# Tuning an antibody against an archaeal Lrp/AsnC regulator

The target is an Lrp/AsnC family transcriptional regulator from Archaea: MAAIDEHDSVATAIVLISTKPGFEKSISETLSEMSEVVESMVLFGEYDAYCKIVMPDFTSLSSFILHKIRTIDGVISTTTLTAAASHQ

The starting antibody Fv, with each chain numbered sequentially: VH: QVQLVQSGAEVKKPGASVKVSCKGSGYDFTLSFIHWVRQAPGQRLEWIGEILVLFRKAKYNQKFKGRVTLTVDISASTAYMELSSLRSEDTAVYYCARVRWGPSFNAPMDIWGQGTLVTVSS VL: DVVMTQSPLSLPVTPGEPASISCRSSQSVTDSNGLSYLNWYLQKPGQSPQLLIYGASNRDSGVPDRFSGSGSGTDFTLKISRVEAEDVGVYYCMQNYHKPYTFGQGTKVEIK

The two are predicted to dock like this:
């Protein structure tokens, strides 16, 4: 947590994930193996899983979601909430 | 200029440990992975593991998990590989290499250190 | 582990002639989006490996255009259109899709 917050230029997002029934645990486990995923968990309610990811920039963030998260077996869709700049 | 400079050759006895350093310069060390690869005499290259520098988060080839530890000192722009319980078959040249952390998922090991010979003998 | 198999393992060449090296993987190293995780390295005598090709077909900066890579899935090829004396060394293919990442046996290219 603290080390990630020390790098001003990184891009942070919360990704909310809808999964096929029964894939929640396997998706969460796959996410937890990714170095770029700071946090992940299974959810109850409108979404089935969540992760927080950090990338060097927004291009990298978008690319990661499209090519690494959305390609996990059982992922139906993702909704991305990007972090705003925290200092003003 | 971008470069990785490794510590010098080591001679060790079986059962000892070795810690190899790898200092990066000419680029933002925190926006990278450092990978470790070894090459025993006459053998193919063998991947040991990687560390994402900013998070200090390592992943290991399972063959070495339990004997290898990857660390970084960000303030010194230096990565370390420590291999314990050395055996004669660990005699090899150990390389560090950079992978850029960015939009490319297939990013290669694009800059390599000069290599560190570790010799394990009685 | 994904096994990378190179052919040939020894490749004596006359300067100016073309060379071709095959690399086959025991599993696909191309993802569902068509991105290949296949790299080519040259290790010249007494030196560290140096990157030639990444992503199956992309030359690294400063690599001469006589080097080209192609292929997808499990079959990949490195071609040198006209071998020069400075091209001698051992060529390795390497996959970075499935952990642990693995290298081929190497192809020793030498001038006859």

All structures and binding effects here are predicted by computer rather than measured.

## The first and third CDR loops

Does light-chain N33T make the antibody stick better to the target? No, predicted binding stays roughly where it is, and the starting design remains the running best. The mutation trades one small polar side chain in CDR-L1 for another. Neither design settles into a reliable position on the target, so there are no trustworthy contacts to compare.

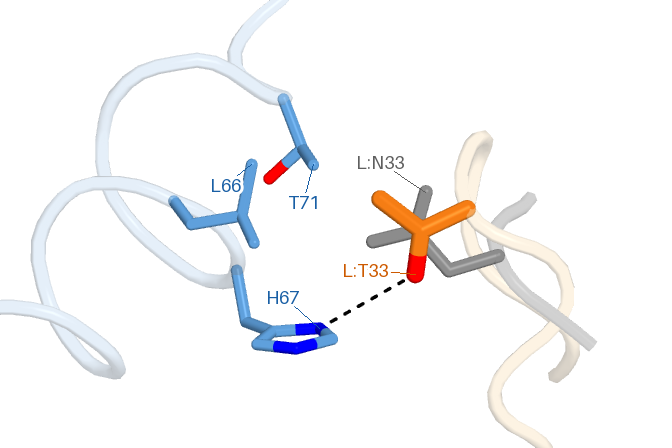
Light-chain N33T beside target L66, H67 and T71, with the old side chain in gray, the new one in orange and target residues in blue. These views use one predicted model apiece and draw its polar contacts as dashes; a bond that most other predictions lack is treated as absent in the text.

Does heavy-chain W101V compromise recognition of the target? Yes, predicted recognition suffers. Valine leaves a short branched group where CDR-H3 had a broad aromatic ring. Lost packing surface is a plausible cause, though the binding geometry is too uncertain to show it.

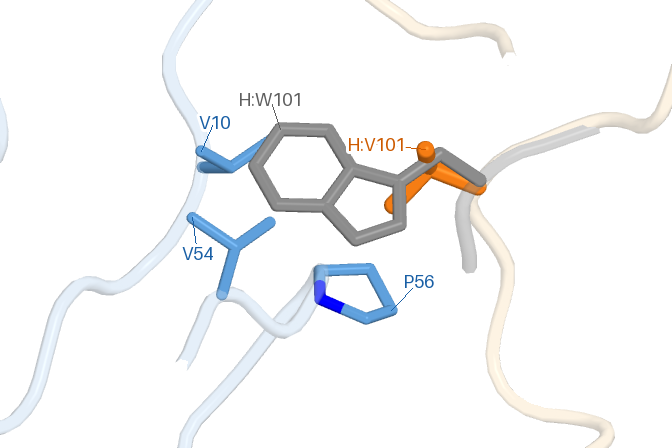
Heavy-chain W101V with target V10, V54 and P56, the old binder overlaid on the new pose.

Consider heavy-chain T30Y+P103F. Does it raise, lower or preserve binding? It is predicted to preserve it, so the running best is unchanged. CDR-H1 and CDR-H3 each gain an aromatic ring, but the antibody's placement remains unresolved. Both mutations could be neutral, or their effects could cancel.

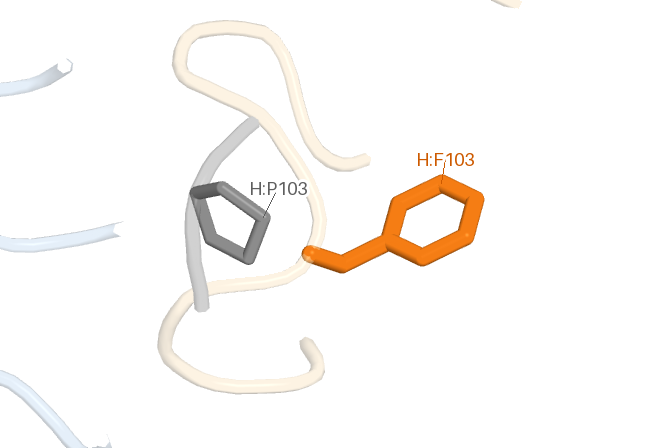
Heavy-chain P103F, the old binder overlaid on the new pose, with no target residue near enough to draw.

Which direction does affinity move with heavy-chain L31V? Downward, in the prediction. Valine keeps this CDR-H1 position hydrophobic but shortens it by a carbon. That suggests reach matters here, although neither design offers dependable contacts to check.

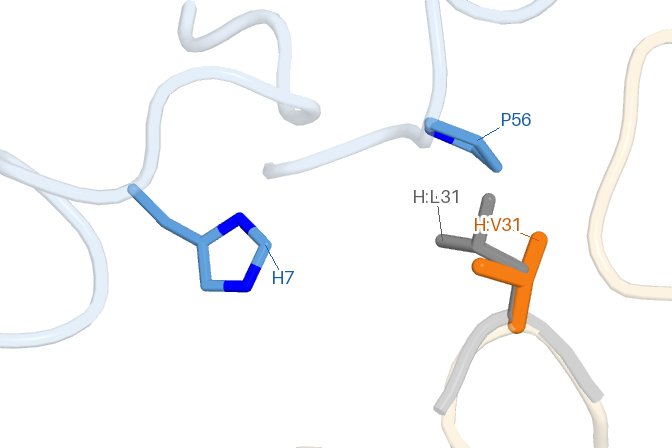
Heavy-chain L31V beside target H7 and P56.

Does heavy-chain F33P leave binding intact? No, it impairs modelled binding. Proline removes both an aromatic ring and a backbone hydrogen-bond donor from CDR-H1. Either packing or loop shape could suffer, and the uncertain structures cannot tell us which.

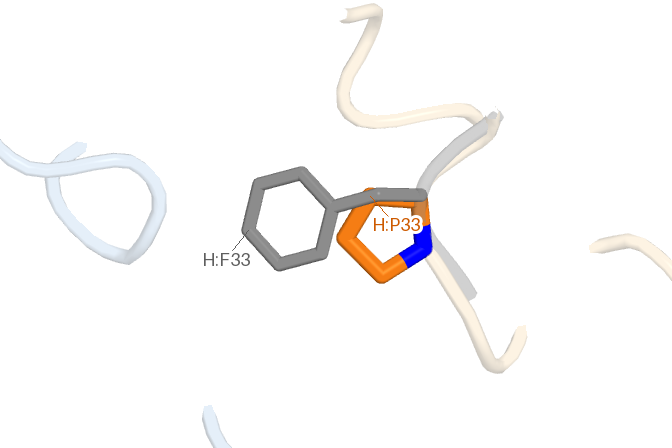
Heavy-chain F33P, the old binder overlaid on the new pose, with no target residue in drawing range.

Does heavy-chain D28N give the antibody a better grip? No, computed binding stays about level, and the mutation is not kept. Asparagine removes a negative charge from CDR-H1 and just grazes target D8, whereas the running best has no reliable placement. Neutralizing a charge near an aspartate can ease repulsion, but this contact may be too marginal to matter.

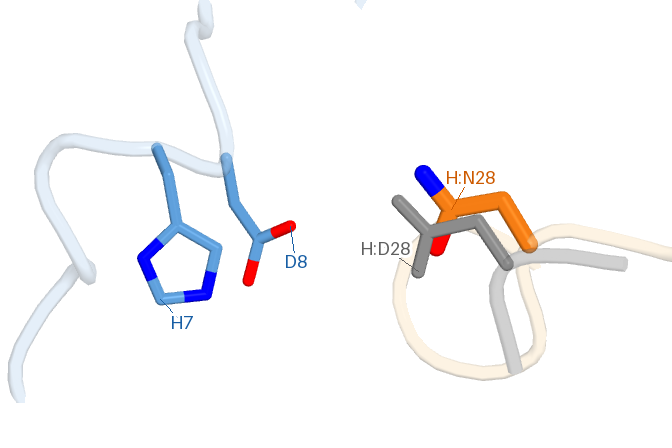
Heavy-chain D28N beside target H7 and D8.

Does heavy-chain G102Y compromise recognition? Yes, the variant is expected to recognize the target less well. Glycine takes little room and allows backbone turns that other residues resist, so tyrosine may crowd or strain CDR-H3. No firm contacts are available to test that idea.

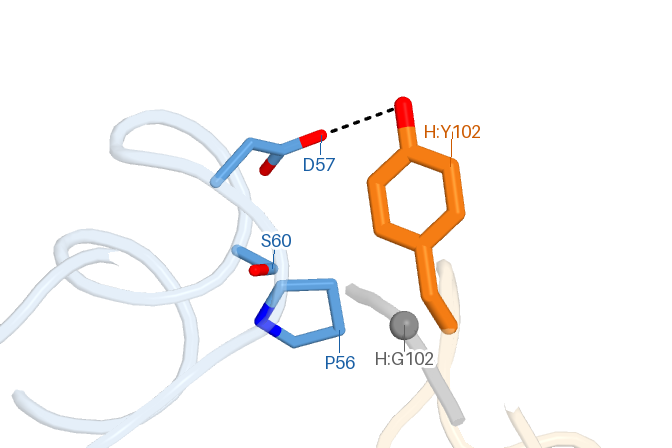
Heavy-chain G102Y beside target P56, D57 and S60.

Take heavy-chain W101D. Does it raise, lower or preserve binding? It lowers predicted binding. The complex is poorly defined before and after, but a small charged aspartate, like valine, would supply little of tryptophan's broad nonpolar surface.

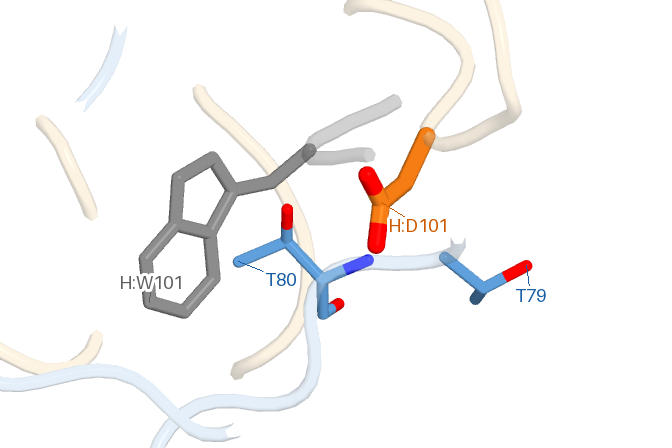
Heavy-chain W101D with target T79 and T80, the old binder overlaid on the new pose.

Which way does affinity go with heavy-chain W101Y? Predicted affinity goes down. Tyrosine is a closer substitute than valine or aspartate, yet it too falls short of the running best. With the placement still uncertain, we can only infer that the size or shape of tryptophan's double ring matters beyond aromatic character alone.

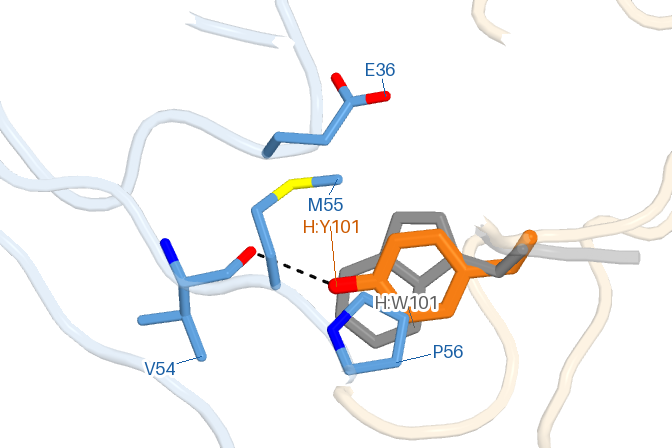
Heavy-chain W101Y beside target E36, V54, M55 and P56.

Is binding left intact by heavy-chain L31E? No, modelled binding weakens. Glutamate has the length that valine lacks, but ends in a charge. Contacts again offer no explanation, though the two variants together suggest a preference for a sizeable nonpolar side chain.

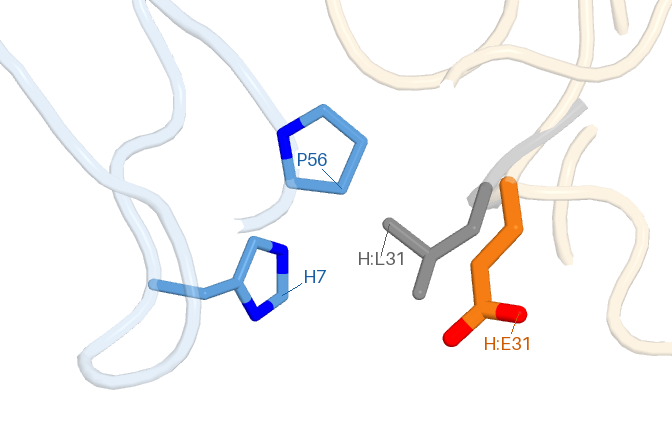
Heavy-chain L31E beside target H7 and P56.

Does heavy-chain F105W help the antibody stick? No, it makes predicted binding worse, and the starting design is still the running best. The mutation enlarges an already bulky CDR-H3 residue. Space may be limited here, but neither design is placed firmly enough to say.

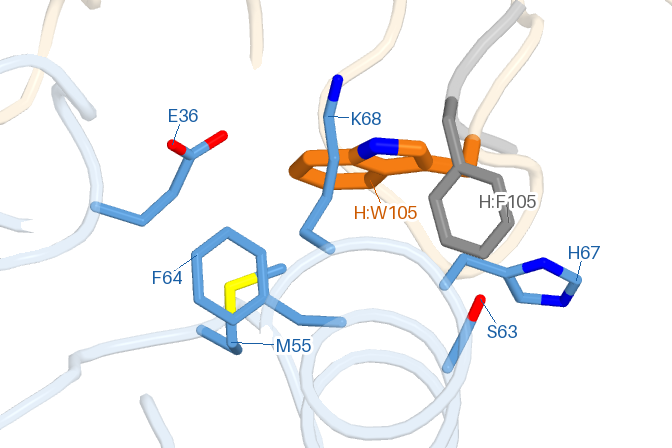
Heavy-chain F105W among target E36, M55, S63, F64, H67 and K68.

Does heavy-chain F105P compromise recognition of the target? No, predicted recognition improves greatly, and this variant becomes the running best. The previously unsettled antibody now takes a well-defined position, with heavy-chain P105 resting against H67 and K68 on a target helix. Proline is compact and restricts the backbone, so it may shape CDR-H3 to fit where phenylalanine and tryptophan are too bulky.

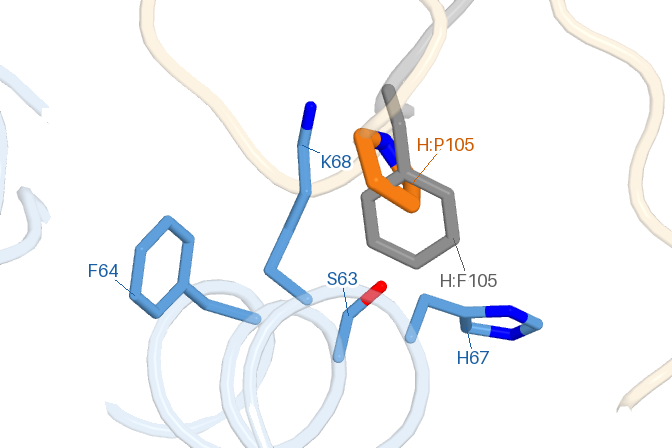
Heavy-chain F105P beside target S63, F64, H67 and K68.

## CDR-H2 and the target loop around S35

Consider heavy-chain E50S+W101M. Does binding rise, fall or hold? It is predicted to fall sharply. In the running best, heavy-chain E50 hydrogen-bonds to target S35, and heavy-chain W101 lies against the hydrophobic patch of target V54, M55 and P56. With both replaced, the antibody no longer has a reliable placement. Serine may be too short for the hydrogen bond, and flexible methionine may cover the patch poorly, but the damage cannot be assigned to either alone.

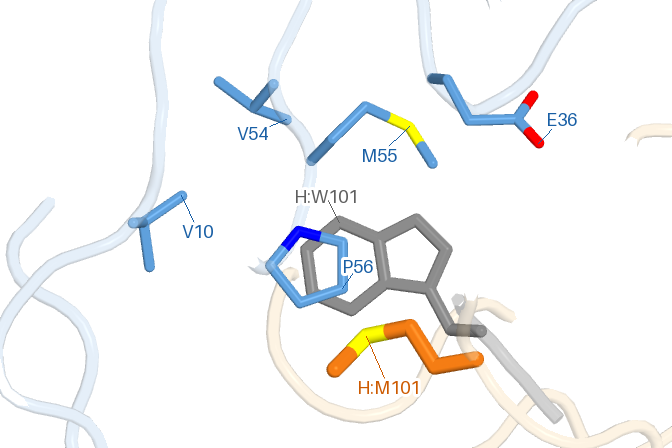
Heavy-chain W101M with target V10, E36, V54, M55 and P56, the variant overlaid on the earlier design's pose.

Which direction does affinity move with heavy-chain K57R? Upward, by the prediction, so the mutation joins heavy-chain F105P in the running best. The lysine leans on target S35 and hydrogen-bonds to the backbone of target V37. Arginine bonds to the backbones of both and also packs against target V38. Its flat guanidinium group has several hydrogen-bond donors, which probably suits the exposed carbonyls of this loop. Elsewhere, light-chain K99 gains contact with target E33.

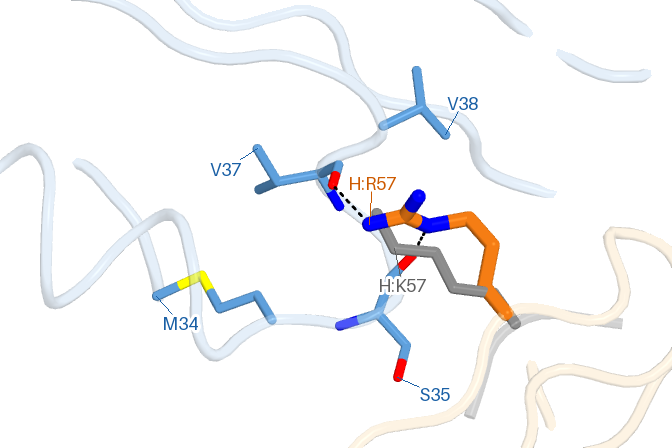
Heavy-chain K57R beside target M34, S35, V37 and V38.

## CDR-L1 and CDR-H2 together

Does heavy-chain F55L + light-chain N33L leave binding intact? Yes, and it improves predicted binding, so both mutations enter the running best. Light-chain N33 hydrogen-bonds to the backbone of target L66, while the leucine replacing it nestles against target L66, H67 and T71. Heavy-chain L55 keeps phenylalanine's contact with target V54 but gives up target V10. Nearby, heavy-chain L52 picks up target E36, and heavy-chain F33 loses target S35.

Nonpolar packing may suit the end of this target helix better than a polar contact does. Still, neither mutation is tested alone, so the gain belongs to the pair.

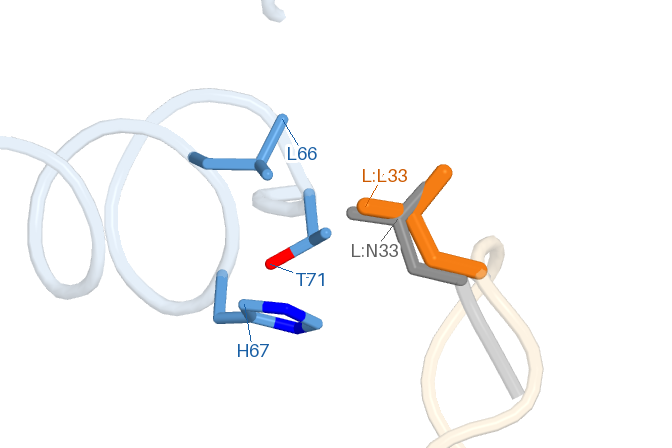
Light-chain N33L beside target L66, H67 and T71.

Does heavy-chain K59S + light-chain Y37V make the antibody stick better? No, computed binding is far worse. Heavy-chain K59 hydrogen-bonds to the backbone of target S32 and lies along target E33 and S35, while serine only brushes the latter two. Light-chain Y37 packs against target K68, while valine makes no lasting contact.

The changes spread: heavy-chain L31 loses target H7, heavy-chain E50 loses its bond to target S35, and heavy-chain P105 loses target K68. New packing of heavy-chain R57 on target S35 and a hydrogen bond from heavy-chain N106 to target K68 apparently cannot compensate. Shortening both side chains probably loosens the wider interface, though their separate shares are unknown.

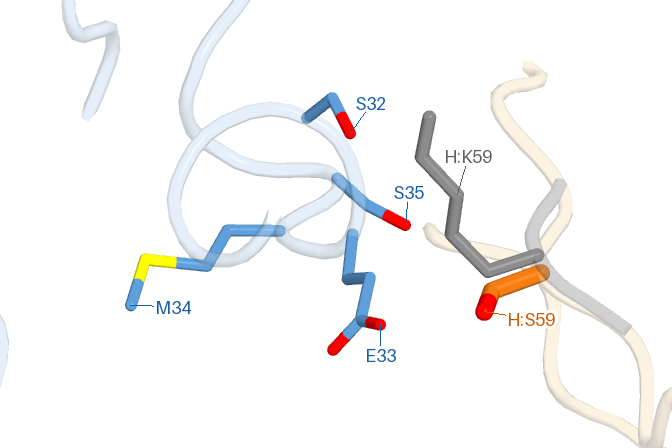
Heavy-chain K59S beside target S32, E33, M34 and S35.

## CDR-H1 and the target's N-terminal region

Does heavy-chain L31W compromise recognition? No, predicted recognition is essentially unaffected, and the running best keeps its leucine. Leucine touches target H7, and tryptophan extends that contact to target V10 and P56. Heavy-chain K59 also gains target M34, but heavy-chain E50 now sits close to target E36, another negative charge. Repulsion may offset the extra packing. The result fits the earlier suggestion that this position prefers a sizeable nonpolar residue.

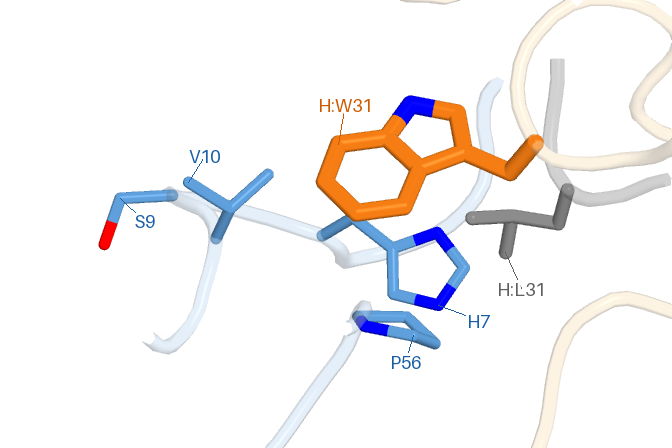
Heavy-chain L31W beside target H7, S9, V10 and P56.

## The whole interface

The best design of the series carries heavy-chain F55L+K57R+F105P and light-chain N33L, and is predicted to bind far better than the start, with a confidently modelled interface.

Its sequence is: VH: QVQLVQSGAEVKKPGASVKVSCKGSGYDFTLSFIHWVRQAPGQRLEWIGEILVLLRRAKYNQKFKGRVTLTVDISASTAYMELSSLRSEDTAVYYCARVRWGPSPNAPMDIWGQGTLVTVSS VL: DVVMTQSPLSLPVTPGEPASISCRSSQSVTDSLGLSYLNWYLQKPGQSPQLLIYGASNRDSGVPDRFSGSGSGTDFTLKISRVEAEDVGVYYCMQNYHKPYTFGQGTKVEIK

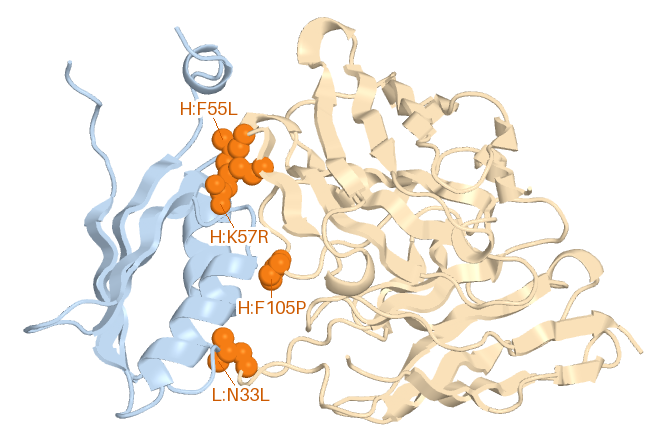
The final complex, with the target in pale blue, the antibody in pale orange and side chains that differ from the start as orange spheres.

So what does this target want from a binder? At the target helix bearing H67 and K68, the predictions favor a compact proline at heavy-chain 105, the source of the largest gain. Around it, light-chain L33, L35 and Y37 supply nonpolar and aromatic packing, light-chain D31 hydrogen-bonds to target H67, and the backbone of heavy-chain P103 bonds to target S63.

On the hydrophobic patch of target V54, M55 and P56, they favor tryptophan at heavy-chain 101, with leucine sufficient at heavy-chain 55. Beside target H7, heavy-chain 31 does best as leucine or tryptophan. Along target S32 to V38, they favor long polar side chains that can reach hydrogen-bond partners: arginine at heavy-chain 57, alongside heavy-chain E50 and K59 and light-chain K99.

The predictions argue against bulky aromatics at heavy-chain 105, smaller substitutes for heavy-chain W101, a short or acidic residue at heavy-chain 31, proline at heavy-chain 33 and tyrosine at heavy-chain 102. They also disfavor trimming heavy-chain E50, heavy-chain K59 or light-chain Y37, though that evidence comes only from paired mutations.